The target is an HPt (histidine phosphotransfer) domain-containing protein from Thermodesulfobacteriota. Its site is a mostly helical surface with a short stretch of loop, and the binder modelled against it is a nanobody (VHH).

Target sequence: MTDLSLSDRVEIHVRDFYQLPVEKVAVMLPTFLAVLKNHLNDLETALDGGDLIGIGRVGHTLKGALLNLGLAEIAEIAASIEREGKLGGENFDFTEAVSRLKVELQEIL

Starting nanobody sequence: QVQLVESGGALVQPGGSLRLSCAASGFDISGLGVRWYRQAPGKEREWVAGMAYVFNFTSYEDSVKGRFTISRDDARNTVYLQMNSLKPEDTAVYYCNVAYRRDYWGQGTQVTVSS

This is the structural model for those sequences.
């Protein structure tokens, strides 16, 4: 069994789902990854400010972005952040969850 | 319950038009990538069109380019496939699928193009 890198998984998903040629993906993907990185920065800003509503909103945006890249398991971390930000976050470690997102995505950001 | 329901299929003469709908329930389809497939009798399911909302990009199989257009209505939680200049070879059951659940397919909607 051969494990795929995160970058390979994203490329395969985007090519397969939209039937895009390799050269088109190579042009478009860096721009989208830059947008994803900006969303992570926004999440950190909301966390530093203690803005639970903002954390939840950015969590929602990250979840959608990750799903569009085919990264459903990583999107679940963002989904937890969204849910807990909306619920007040009792017993939820946002710093740890954001750190996990950053680790999971470091290969492609 | 999470569902995708295709509708709008009909019998139409060559050159005619149809608009197919892909309505989502149980989840929010807005912002998600969507694709359309079709399956003609005796053939494998083939990709027709895709909408990559976050890339602001749509793509179409060569034989339908210029004739088919994907659009969306967020208020109705629905994506559409406008099919113009229909040909007999477009006869198939049409299915939609979203990036959320790639293994998630409805019953499809039958399009028949015949004289």
């Amino acid at each position: 069994m051969t494990d795929l890198s995160l970058s390979d998984r994203v490329e395969i998903h985007v090519r397969d789902f939209y039937q895009l040629p390799v050269e088109k993906v190579a042009v478009m993907l860096p721009t989208f990854l830059a947008v994803l990185k900006n969303h992570l920065n926004d999440l950190e800003t909301a966390l530093d400010g203690g803005d639970l509503i903002g954390i939840g909103r950015v969590g929602h945006t990250l979840k959608g972005a990750l799903l569009n890249l085919g990264l459903a398991e990583i999107a679940e971390i963002a989904a937890s952040i969204e849910r807990e930000g909306k619920l007040g976050g009792e017993n939820f470690d946002f710093t740890e969850a954001v750190s996990r997102l950053k680790v999971e995505l470091q290969e492609i950001l | 319950q999470v569902q995708l329901v295709e509708s709008g299929g009909a019998l139409v003469q060559p050159g005619g038009s149809l608009r197919l709908s892909c309505a989502a329930s149980g989840f929010d389809i807005s912002g998600l990538g969507v694709r359309w497939y079709r399956q003609a009798p005796g053939k494998e399911r083939e990709w027709v069109a895709g909408m990559a909302y976050v890339f602001n990009f749509t793509s179409y199989e060569d034989s339908v380019k210029g004739r088919f257009t994907i659009s969306r209505d967020d208020a109705r939680n629905t994506v559409y496939l406008q099919m113009n200049s229909l040909k007999p070879e477009d006869t198939a059951v049409y299915y939609c699928n979203v990036a959320y659940r790639r293994d998630y397919w409805g019953q499809g909607t039958q399009v028949t193009v015949s004289s």

Residues are numbered sequentially along each chain, not by an antibody scheme. All structures and effects described here are predictions from a structural model, plausible but untested by experiment.

In the starting design, CDR1 residues G31 and G33 form backbone hydrogen bonds to target N68, while L32 lies against target L67 and R35 against target F17. Framework W47 hydrogen-bonds to the backbone of target F17 and touches target Y18 and Q19. In CDR2, A52 and S59 engage target Y18, F55 meets target F32, and F57 covers target L20 and M28. In CDR3, A99 and R102 contact target F17, and Y100 contacts target L67. Each trial makes one mutation in the parent, the best design so far.

Trial 1 makes G33I in CDR1, replacing a glycine whose backbone hydrogen-bonds to target N68. Under G33I, the predicted affinity moves sharply downward, and the starting design remains the parent. The variant has no reliable bound arrangement. A branched side chain probably does not fit where the binder's backbone comes so close to the target.

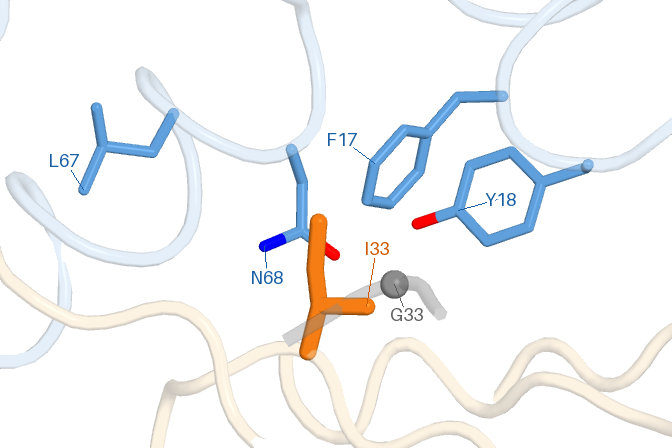
G33I is shown with target F17, Y18, L67 and N68; in the close-ups, the old side chain is gray, the new one orange and target residues blue. Only one of the repeated predictions is pictured each time, with dashes for its possible hydrogen bonds; the text follows the consensus of the predictions, so the two can differ.

Trial 2 makes R35Y in CDR1, where the arginine rests against target F17. In the model, R35Y appears to compromise binding severely, and it is dropped. The nanobody can no longer be placed with confidence. Although tyrosine could in principle pair with a phenylalanine, its rigid, neutral ring seems a poor substitute for a flexible, positively charged chain.

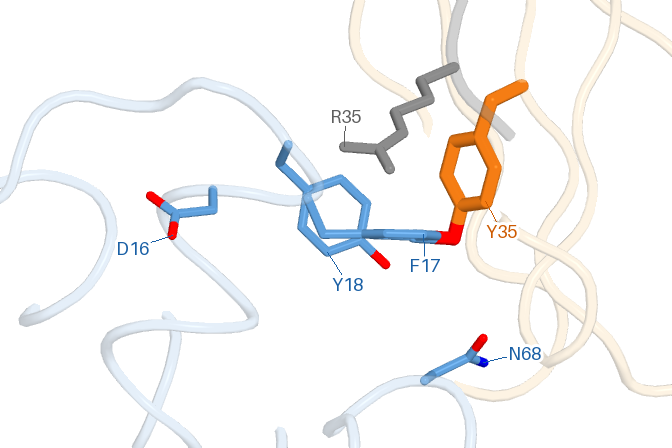
R35Y is shown with target D16, F17, Y18 and N68.

Trial 3 makes G33V, putting valine at the backbone contact with target N68. If G33V is engineered into this binder, the target is expected to find it a looser partner, so the parent stands. No dependable complex emerges. Valine is smaller than isoleucine, but it may still crowd the target or restrict a backbone shape that glycine allows.

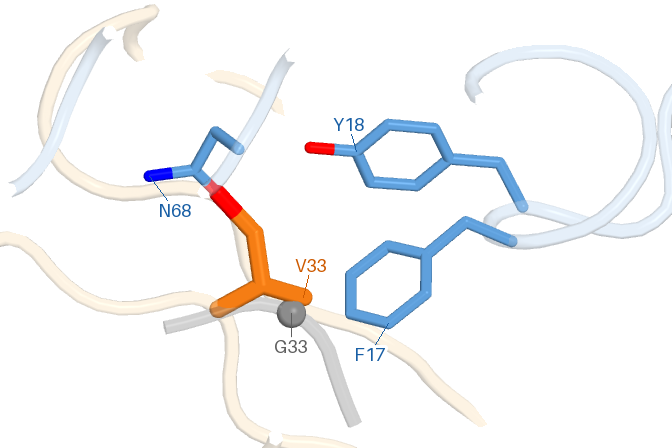
G33V is shown with target F17, Y18 and N68.

Trial 4 makes G50F in CDR2, at a glycine that only grazes target Y18. Under G50F, the computed affinity falls steeply, and the mutation is discarded. The bound position becomes uncertain. A light contact need not mean there is space to fill, and the ring may collide with the target or with neighboring binder residues.

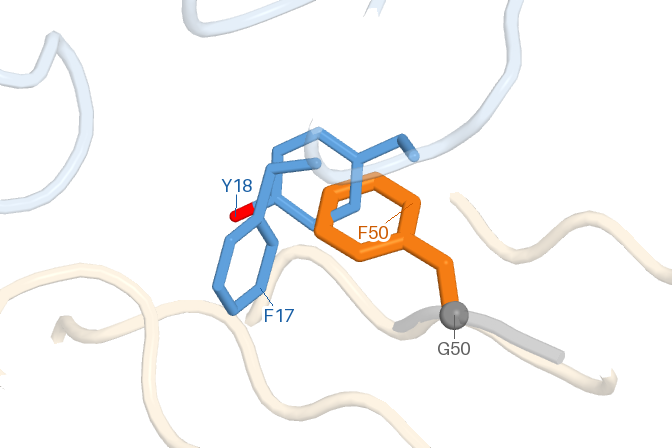
The G50F variant is overlaid on the parent's pose, with target F17 and Y18.

Trial 5 makes F57D in CDR2, removing a ring that covers target L20 and M28. F57D appears to weaken modelled binding greatly, and it is not kept. The model finds no convincing placement for the variant. The likely cost is that a short, charged side chain, which prefers water, now faces a nonpolar patch.

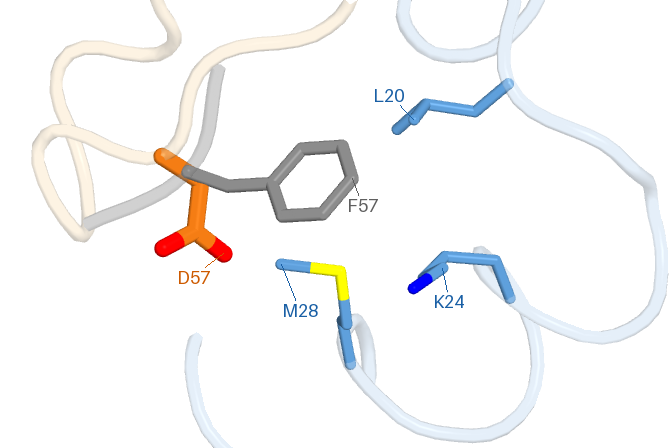
The F57D variant is overlaid on the parent's pose, with target L20, K24 and M28.

Trial 6 makes R35E, reversing the charge of the residue that lies against target F17. With R35E built in, the target is predicted to find the binder a much looser partner, and arginine stays. There is no trustworthy pose to inspect. Target D16 is nearby, however, so repulsion between acidic groups may add to the loss of the arginine's contact.

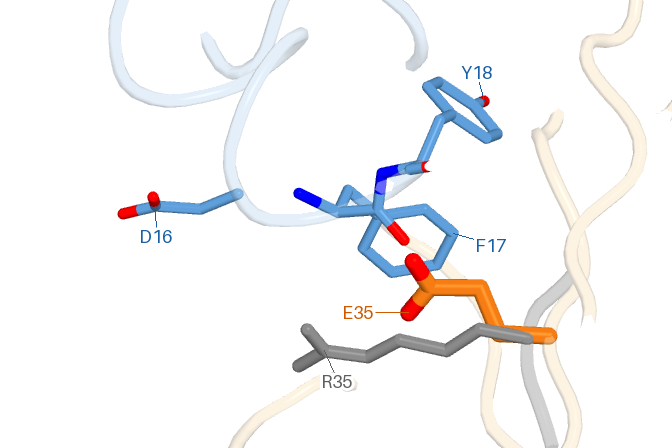
The R35E variant is overlaid on the parent's pose, with target D16, F17 and Y18.

Trial 7 makes F55H in CDR2, where the phenylalanine meets target F32. Under F55H, the predicted affinity hardly moves, and the parent is retained. The histidine only brushes target T31, but binder L32 gains a contact with target G64, and binder A52 with target F32. These gains may offset the lost aromatic contact.

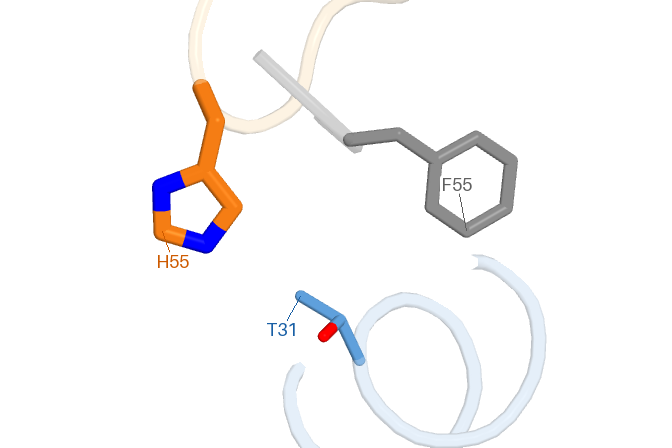
F55H is shown with target T31, with the parent overlaid on the variant's pose.

Trial 8 makes F57Y, adding a hydroxyl to the ring over target L20 and M28. In the calculation, F57Y appears to be neutral for binding, and it is not adopted. Tyrosine keeps those contacts and also reaches target K24, while binder L32 picks up target G64. The preserved nonpolar contact probably matters more than these additions.

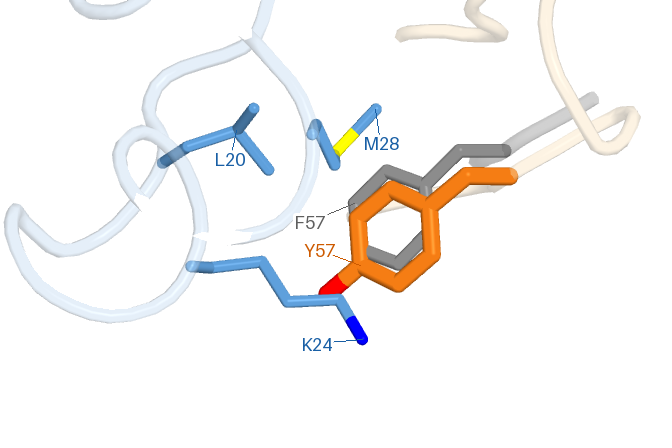
F57Y is shown with target L20, K24 and M28.

Trial 9 makes G33F, placing an aromatic ring at the glycine that bonds to target N68. If G33F is introduced, the target is expected to find the binder a looser partner, and glycine is kept. The variant lacks a well-defined binding mode. Its penalty is milder than that of the smaller isoleucine, so bulk alone does not explain the behavior of this position.

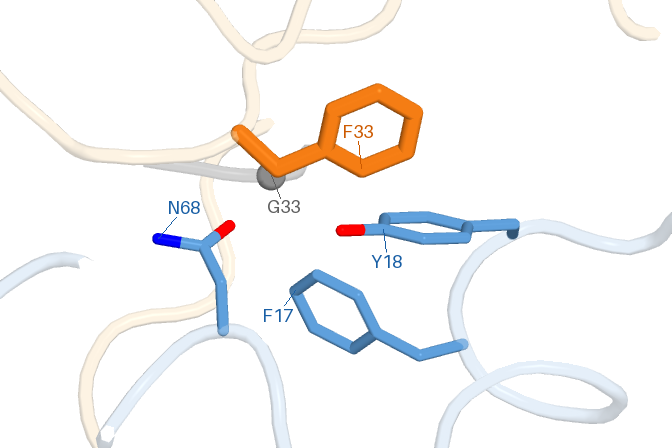
G33F is shown with target F17, Y18 and N68.

Trial 10 makes N97M at the base of CDR3, where the asparagine has only a marginal contact with target F17. Under N97M, the computed affinity stays about level, and the parent is unchanged. Methionine makes no consistent contact with the target, which suggests that little is gained or lost at the interface in this background.

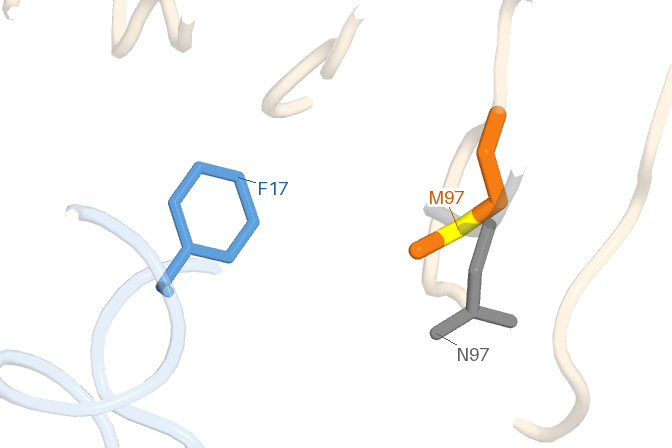
N97M is shown with target F17.

Trial 11 makes F57I, exchanging the ring over target L20 and M28 for a branched aliphatic chain. In the model, F57I appears to boost binding, and this variant becomes the parent. Isoleucine retains target L20 and M28 and adds target Y18 and F32. Its compact shape probably settles into this hydrophobic cluster better than a flat ring does.

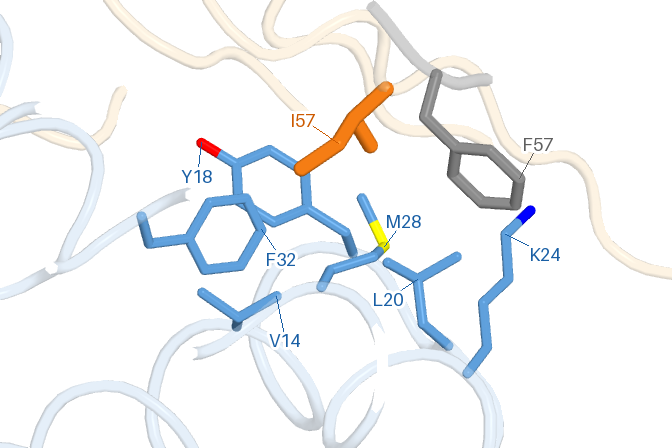
F57I is shown with target V14, Y18, L20, K24, M28 and F32.

Trial 12 makes G33K in the F57I parent, at the backbone contact with target N68. Once G33K is engineered in, the target is predicted to find the binder a far looser partner, and the mutation is rejected. The model cannot settle on a bound structure. Lysine probably disturbs the close backbone approach, and may also bury a charge beside target F17 and Y18.

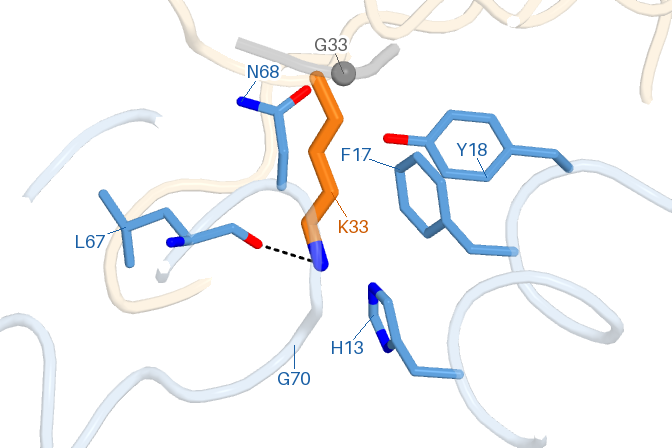
G33K is shown with target H13, F17, Y18, L67, N68 and G70.

Trial 13 makes N97M, now alongside F57I, again replacing an asparagine that skims target F17. Under N97M, the predicted affinity this time moves far downward, and asparagine stays. No credible pose remains, and the contacts do not explain the difference from trial 10. A mutation tolerated in one parent need not be tolerated in the next.

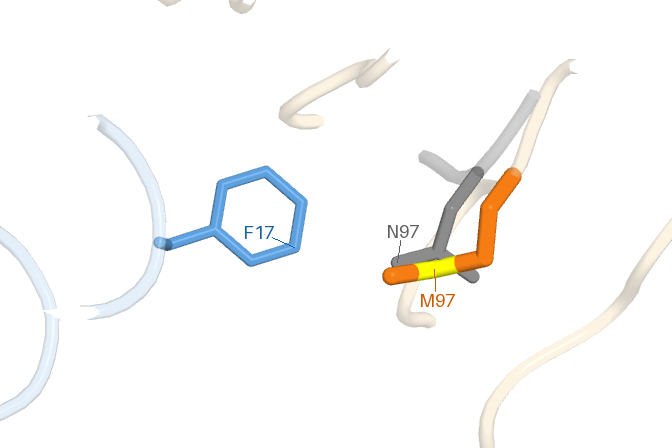
N97M is shown in close-up beside target F17.

Trial 14 makes M51A in CDR2, shortening a residue in faint contact with target Y18. M51A appears to be neutral for modelled binding, and it is not carried forward. Alanine touches target Y18 just as lightly, suggesting that the rest of the methionine side chain contributes little to the interface.

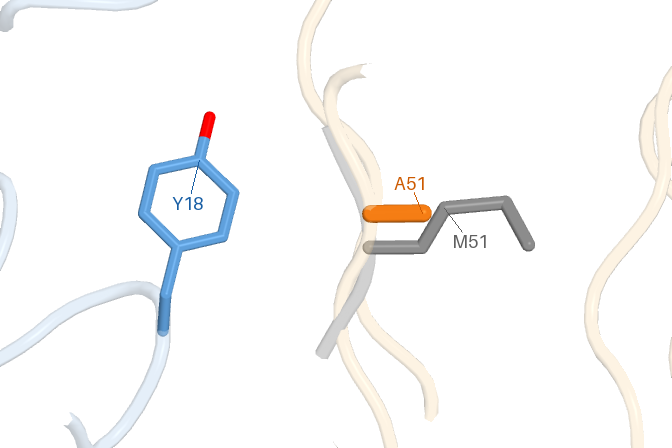
M51A is shown with target Y18.

Trial 15 makes R35A. In the current parent, the arginine forms a salt bridge with target D16 as well as lying against target F17. If R35A is introduced, the target is expected to find the binder a much looser partner, so the parent stands. Alanine still contacts target F17 but cannot form the salt bridge. Together with the tyrosine and glutamate results, this suggests that the position needs a positive charge within reach of target D16.

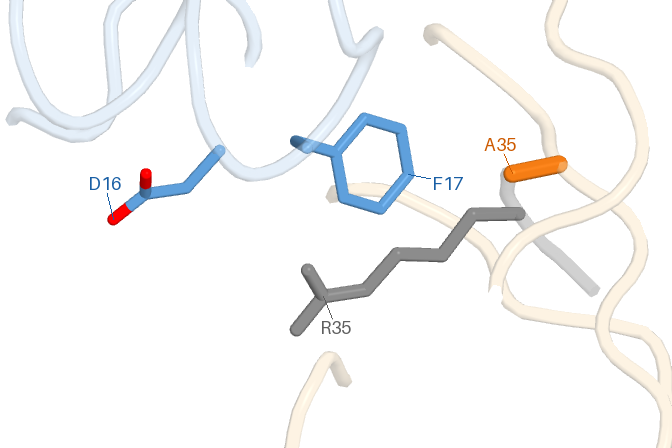
R35A is shown with target D16 and F17.

Trial 16 makes R101F in CDR3, replacing an arginine that has no persistent contact with the target. Under R101F, the predicted affinity moves sharply upward, and the variant carrying F57I and R101F becomes the parent. The ring lies against target K63, L67, A72, A75 and E76. The leucine and alanines, with the aliphatic parts of the lysine and glutamate, probably provide a nonpolar bed that suits phenylalanine better than arginine.

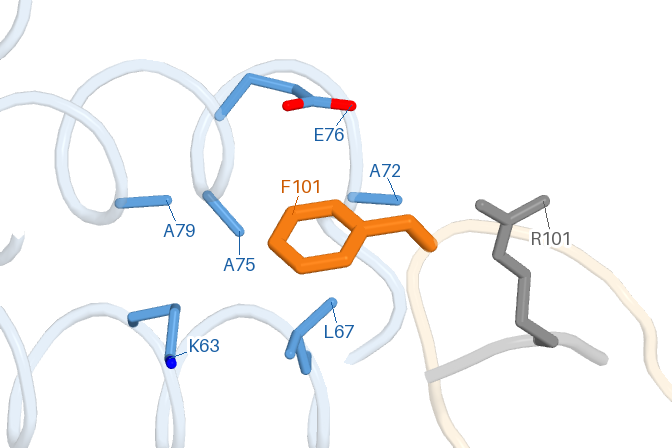
R101F is shown with target K63, L67, A72, A75, E76 and A79, with the preceding binder overlaid on the variant's pose.

Trial 17 makes G33A, adding a methyl group at the backbone contact with target N68. In the calculation, G33A appears to compromise binding, and it is set aside. Alanine touches target F17, Y18 and N68, but the backbone hydrogen bond is absent. Elsewhere, binder S30 gains a hydrogen bond to target H60, and binder V54 a contact with target A65. Binder W47, however, loses its bond to the backbone of target F17, and binder I57 loses target L20. Even a methyl group seems enough to shift the nanobody on the site.

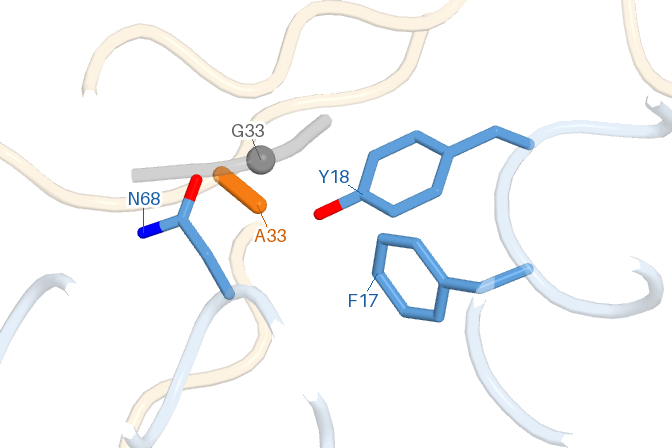
G33A is shown with target F17, Y18 and N68.

Trial 18 makes Y100D in CDR3, where the tyrosine leans on target L67. With Y100D engineered in, the target is predicted to find the binder a far looser partner, and tyrosine is retained. Aspartate scarcely reaches target L67. The mutation probably removes useful cover from the leucine while placing a charge beside a nonpolar surface.

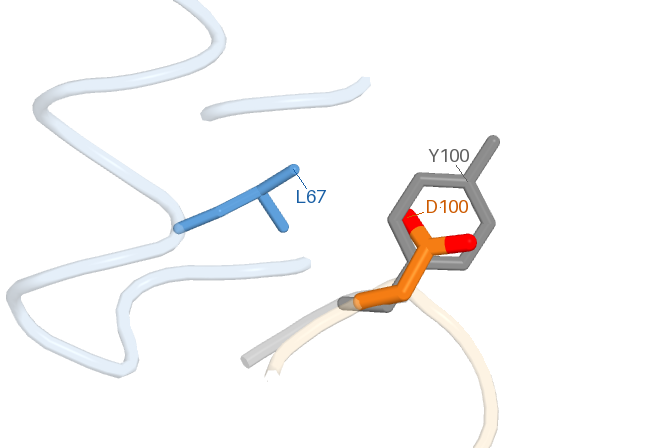
Y100D is shown with target L67.

The best design overall carries F57I and R101F. Its predicted binding is far better than that of the starting nanobody, and its interface is modelled with confidence.

Final nanobody sequence: QVQLVESGGALVQPGGSLRLSCAASGFDISGLGVRWYRQAPGKEREWVAGMAYVFNITSYEDSVKGRFTISRDDARNTVYLQMNSLKPEDTAVYYCNVAYFRDYWGQGTQVTVSS

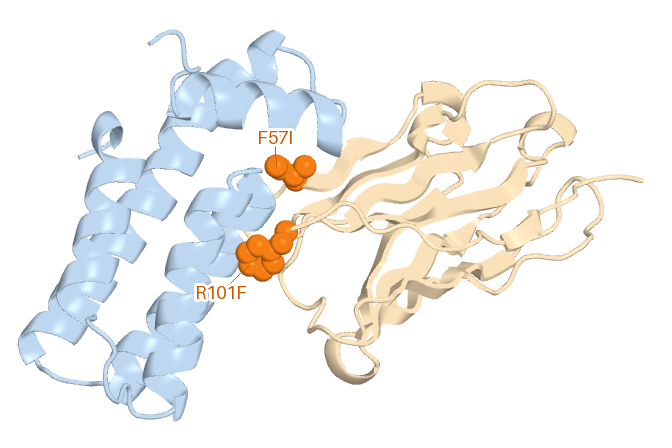
The whole final complex is shown with the target in pale blue, the binder in pale orange and the side chains that differ from the start, I57 and F101, as orange spheres.

Against this target, the predictions favor a closely fitted set of polar contacts flanked by hydrophobic ones. Binder G31 and G33 bond through their backbones to target N68, and R35 pairs with target D16. Binder W47 and S59 bond to the backbone of target F17 and Y18, respectively, with A99 and A52 against the same residues. Of these binder positions, only 33 and 35 are tested, and they favor glycine and arginine over every replacement tried.

On one flank, the model prefers isoleucine to an aromatic ring at binder position 57, facing target Y18, L20, M28 and F32. Nearby, binder F55 contacts target F32, V35, A65, N68 and L69, although histidine is tolerated there in the starting design. On the other flank, it favors aromatic side chains at binder positions 100 and 101, with Y100 joining L32 on target L67, and F101 extending over target A72 and A75. The predictions argue against any side chain at binder position 33, loss of the positive charge at 35, a bulky ring at 50, methionine at 97 alongside I57, and aspartate at 57 or 100, where the target presents nonpolar surface.